# A nanobody against a four helix bundle protein

The target is a four helix bundle protein from a Bacteroidota bacterium.

Target sequence: MQNQHFISWTETFTQNIMLSTFRTDGNHVERFIHDKLNDSVIYLNKICKKMHESETISGFYNLLCVYVQETKNCLYWYERSLDYELADLNNSRILLNQGKSMLSVLEATLKVINLQEKIN

Starting nanobody, numbered sequentially along the chain: QVQLVESGGGLVQPGGSLRLSCAASGFTFGRYILNWYRQVPGQGLEWVTSITPSGIPDYADSVKGRFTVSRDNPKSTVSLQMNSLKPEDTGVYYCMALNVSWKFSFHWGQGTQVTVSS

None of these binders has been made or tested; all structures and binding effects are predictions.

## CDR2 and CDR3 at opposite ends of the target's sequence

S50N with F106Y: a worse binder than the starting design, by prediction. In CDR3, the tyrosine keeps the phenylalanine's packing against target H5, F6 and W9 and adds hydrogen bonds to the target backbone at Q4 and H5. In CDR2, the asparagine only grazes the target, as the serine does. The nanobody shifts, however, and its framework exchanges contacts, losing a hydrogen bond from G42 to target N97. This rearrangement may outweigh the new bonds. The starting design remains the baseline.

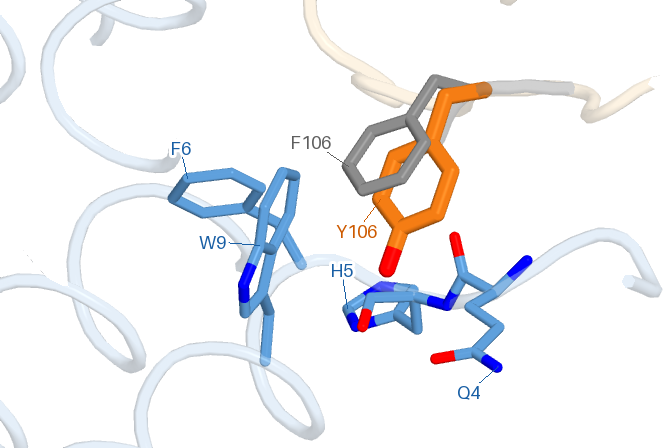
F106Y beside target Q4, H5, F6 and W9, with the old side chain gray, the new one orange and target residues blue. These views use one predicted model apiece and draw its polar contacts as dashes; the discussion ignores those that don't recur across predictions.

Predicted affinity following S50A, D58T and K103S turns out about unchanged. Binder D58 forms a salt bridge with target K111, whereas threonine rests against target L115. Binder positions 50 and 103 stay marginal. The nonpolar contact, along with a new backbone hydrogen bond from framework L45 to target S104, may compensate for the lost charge pair. The baseline stands.

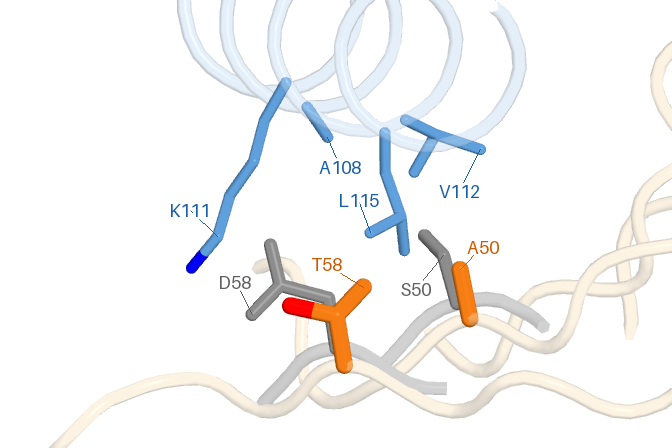
D58T and S50A with target A108, K111, V112 and L115.

The P57T and V100I variant is expected to leave the nanobody better able to bind. Isoleucine, one carbon larger than valine, keeps the contact with target I113 and also reaches target I57. At binder position 57, proline brushes target L115 and threonine finds no lasting partner. Added hydrophobic packing is a plausible explanation, although the mutations are not separated. Both enter the baseline.

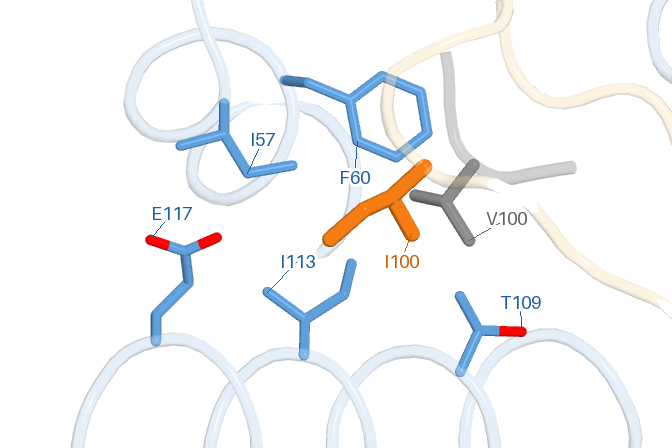
V100I among target I57, F60, T109 and I113.

## The hydrophobic side chains of CDR3

For T52S with F106D, the predicted verdict is an impaired binder. In this baseline, binder F106 lies against target F6. Aspartate retains that contact, touches target H5 and hydrogen-bonds to the backbone of F6, but a carboxylate is probably costly to strip of water in such nonpolar surroundings. Serine at binder position 52 gives up a faint contact with target V112, and binder I56 and W108 part from target L115 and M1, respectively.

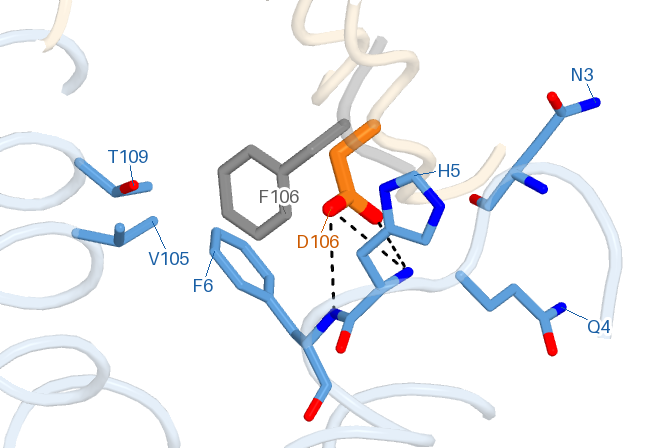
F106D near target H5, F6, V105 and T109.

L98I with I100H: a far worse binder in the model. Either side chain at binder position 98 meets target T109. At position 100, isoleucine spans target I57 and I113, while histidine holds only I57. The polar imidazole may be a poor match for these aliphatic partners, though altered branching at 98 could also matter. Framework G42 loses its hydrogen bond to target N97 as well.

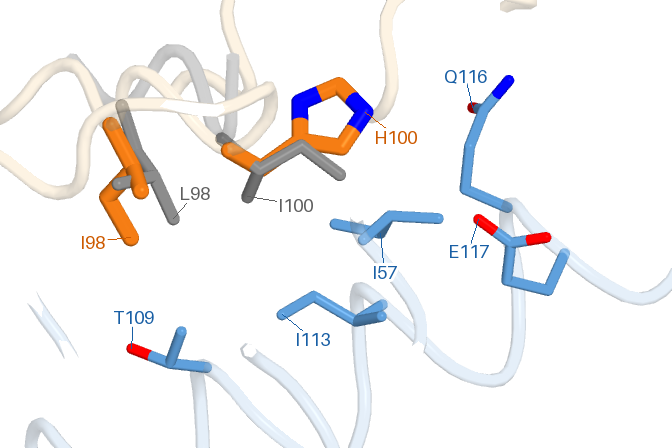
I100H and L98I with target I57, T109 and I113.

Computed affinity following M96Y and F104Y turns out much lower. Binder F104 sits among target F6, F60 and T109, and of these the tyrosine keeps only F60. At binder position 96, tyrosine presses on target V105, which methionine merely skims. A hydroxyl may be unwelcome at the largely hydrophobic 104 site, or the bulk at 96 may disturb neighbors such as binder W108, which leaves target M1.

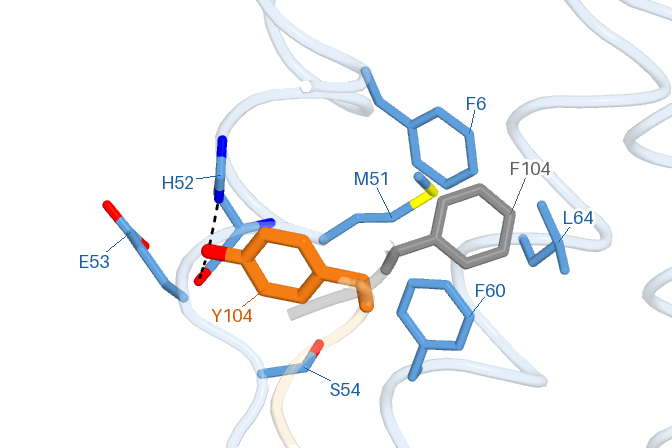
F104Y among target F6, M51, F60 and L64.

The I100F and F104W variant is predicted to leave the nanobody about as able to bind as before. Phenylalanine preserves the contacts with target I57 and I113 and extends to Q116. Tryptophan stays against target F6 and F60 but loses T109. Both sites appear to accept larger hydrophobic rings, although a gain at one could mask a loss at the other. The baseline still carries only P57T and V100I.

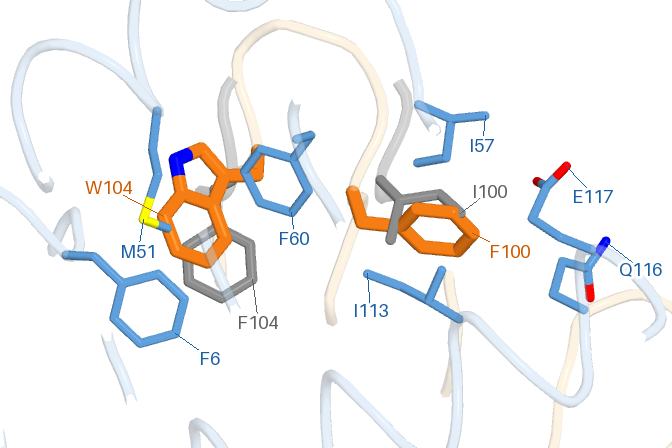
F104W and I100F with target F6, I57, F60, I113 and Q116.

## The edges near target L115 and H5

For P53G with I56N, the computed verdict is an equivalent binder. Glycine, like proline, makes only glancing contact with target Q116. Asparagine keeps the isoleucine's contact with target L115 but not with I119, while binder I33 and T52 settle against target Q116 and L115, respectively. This edge of CDR2 seems able to redistribute its packing. Neither mutation is retained.

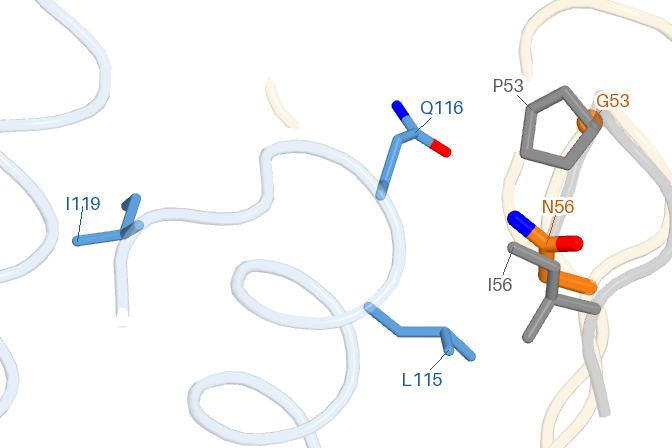
I56N and P53G beside target L115, Q116 and I119.

I56L with S105Y: a better binder, by prediction. Binder S105 scarcely reaches target H5, whereas tyrosine lies against both Q4 and H5. Next door, binder F104 gains a main-chain hydrogen bond with target F6. In CDR2, leucine keeps target L115 and releases I119, and binder S50 closes on target V112. The broad ring may steady CDR3 along the target's N-terminal segment, though the leucine could contribute too. Both mutations join the baseline.

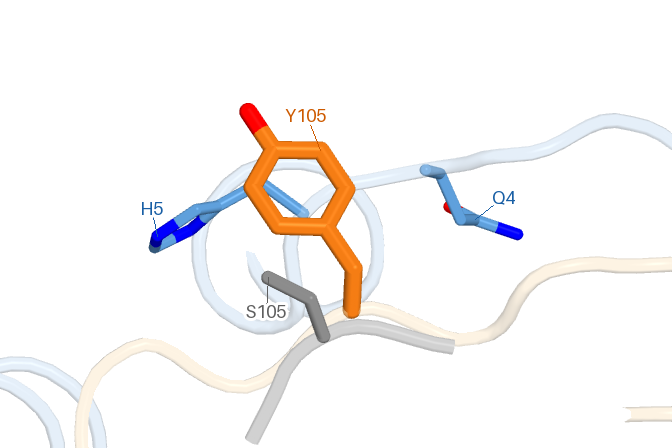
S105Y beside target Q4 and H5.

## The patches around target W9 and K111

Predicted affinity following I33Q and F106W turns out much lower. The direct contacts do not explain this. In CDR1, glutamine meets target V112 just as isoleucine does, and tryptophan preserves the phenylalanine's main-chain bond to target Q4 and its packing with F6, W9 and V105. The losses lie elsewhere: binder D58 no longer pairs with target K111, and binder S50 and W102 leave target V112 and E55, respectively.

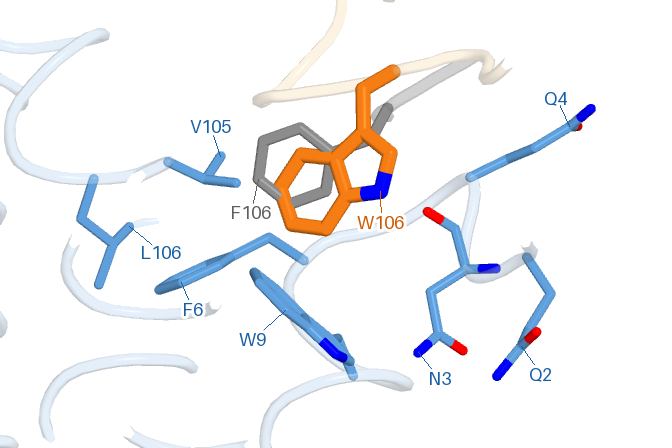
F106W among target Q4, F6, W9 and V105.

The S50L and D58N variant is expected to leave the nanobody far less able to bind. Serine fits against target V112, yet the larger leucine only brushes A108, V112 and L115, suggesting that it cannot seat itself there. The neutral asparagine forfeits the salt bridge to target K111. In CDR3, binder F104 loses its main-chain bond with target F6 and binder Y105 leaves target Q4, so the disturbance appears to spread.

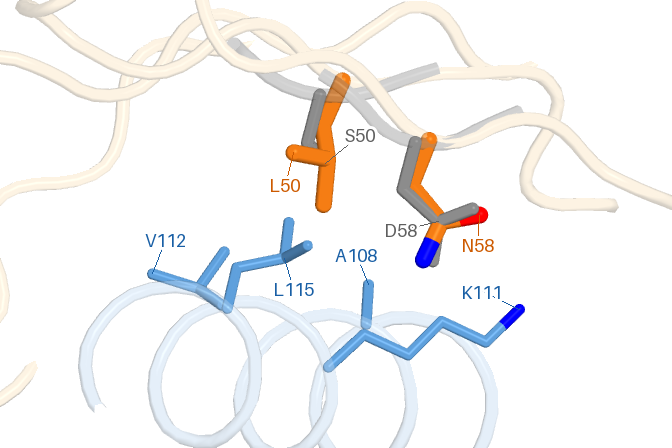
S50L and D58N with target A108, K111, V112 and L115.

For D58N with M96D, the modelled verdict is an impaired binder. The salt bridge again gives way to faint contacts, here with target K111 and L115. Aspartate at binder position 96 loses the methionine's light touch on target V105 and may leave an unpaired charge near a nonpolar surface. Binder F106 also parts from target W9, while binder K103 gains a backbone hydrogen bond to target H5.

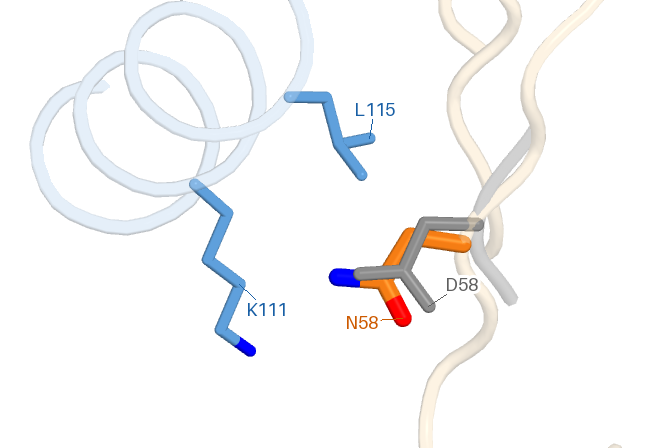
D58N beside target K111 and L115.

S50T, L56I and F106G together: a far worse binder in the model. Glycine has no side chain to set against target F6, W9 and V105, and the main-chain bonds from binder positions 106 and 104 to target Q4 and F6 disappear. In CDR2, threonine maintains contact with target V112, while isoleucine loosens from L115. An emptied hydrophobic site and a more flexible CDR3 are likely contributors.

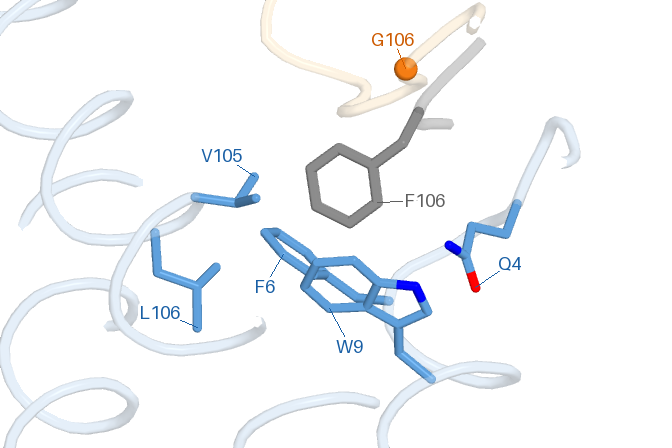
F106G among target Q4, F6, W9 and V105.

Computed affinity following T52G and F106T turns out much lower. Threonine at binder position 106 hydrogen-bonds to the backbone of target Q4 and touches F6, but no longer reaches W9 or V105. Glycine at binder position 52 removes the packing against target L115. Both loops thus surrender nonpolar contact, and either loss may matter.

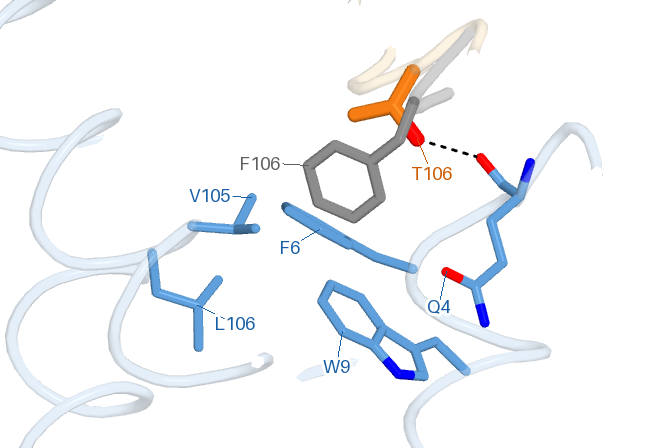
F106T with target Q4, F6, W9 and V105.

The L56M and D58N variant is predicted to leave the nanobody less able to bind. Methionine keeps the leucine's contact with target L115 and adds Q116, but target K111 loses both its salt bridge and its packing with framework W47. Every variant containing D58N fares worse, perhaps because asparagine gives up the charge pair without a firm replacement contact. The baseline remains the one established by I56L and S105Y.

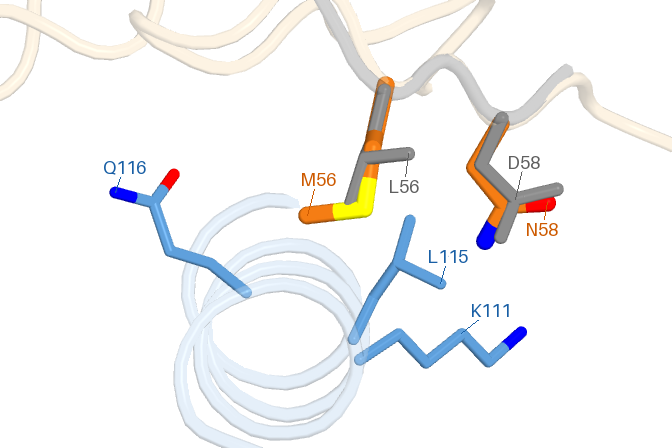
L56M and D58N near target K111, L115 and Q116.

## CDR3 along the target's N-terminal segment

For D58T, F104L and F106L, the predicted verdict is an improved binder. Binder L104 keeps the phenylalanine's partners, target F6, F60 and T109. Binder L106 releases target F6 but holds W9 and V105, and both leucines preserve their main-chain bonds to the target. Aromatic rings therefore seem dispensable here, provided a hydrophobic side chain of suitable shape takes their place.

Threonine again trades the salt bridge for packing on target L115, a contact its methyl group may favor. Binder K103 gains a hydrogen bond to the backbone of target S54, while binder S50, L98 and W102 lose some packing. These mixed changes do not single out a cause. All three mutations pass into the baseline.

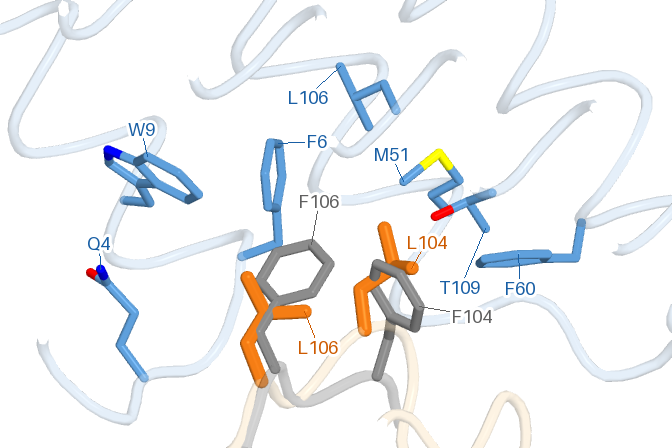
F104L and F106L among target Q4, F6, W9, F60 and T109.

M96L with L106Y: a far worse binder, by prediction. Tyrosine keeps the main-chain bond to target Q4 and the contact with V105, and it hydrogen-bonds to T109, but it loses W9. Leucine at binder position 96 lacks even the methionine's slight contact with target V105. As with F106Y, extra hydrogen bonding accompanies a poorer result, which suggests that nonpolar fit matters more, although M96L may share the responsibility. Neither mutation is kept.

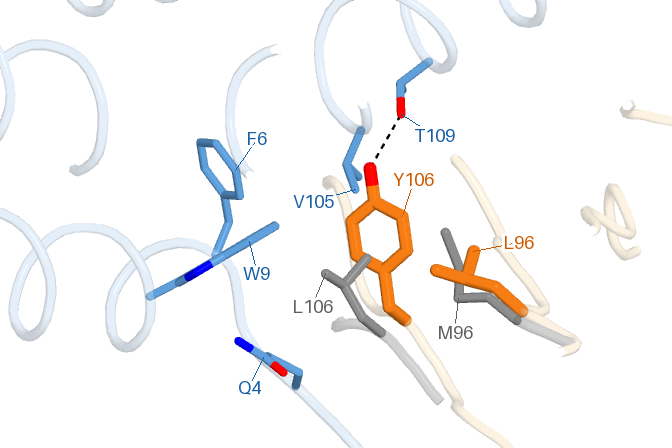
L106Y and M96L with target Q4, F6, W9, V105 and T109.

## The whole interface

The best design carries I56L, P57T, D58T, V100I, F104L, S105Y and F106L. It is predicted to bind far better than the starting nanobody, and its interface is modelled with confidence.

Final sequence: QVQLVESGGGLVQPGGSLRLSCAASGFTFGRYILNWYRQVPGQGLEWVTSITPSGLTTYADSVKGRFTVSRDNPKSTVSLQMNSLKPEDTGVYYCMALNISWKLYLHWGQGTQVTVSS

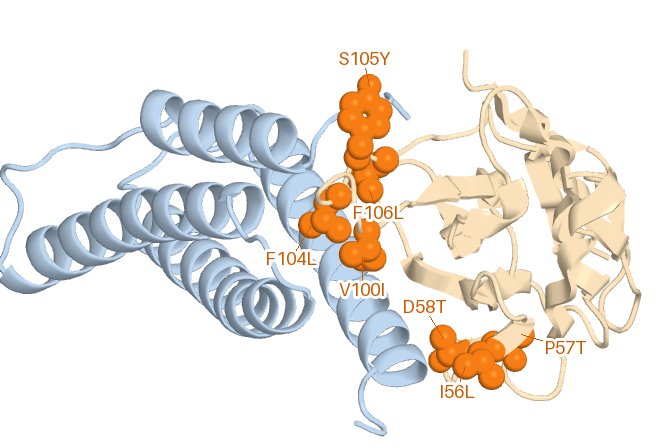
The final complex, with the target pale blue, the binder pale orange and side chains that differ from the start as orange spheres.

The predictions favor a CDR3 that pairs its backbone with target Q4 and F6 and places hydrophobic side chains against the helices. Leucine suits binder position 104, among target F6, F60 and T109, and position 106, against target W9 and V105. Between them, tyrosine at 105 covers target N3 to H5, while isoleucine at 100 meets target I113. Binder I33 and framework Y37, L45, W47 and W108 cover the target helix from S101 to V112. In CDR2, leucine at 56 and threonine at 58 rest on target L115; aspartate at 58, paired with target K111, is a workable alternative.

Because the mutations come in groups, the warnings are inferences. The predictions disfavor asparagine at binder position 58, histidine at 100, tyrosine at 104, and tyrosine, aspartate or leucine in place of M96. At 106, glycine, threonine, aspartate, tyrosine and tryptophan all appear only in poorer variants, so the favored choice is a wholly nonpolar side chain of about the size of leucine or phenylalanine.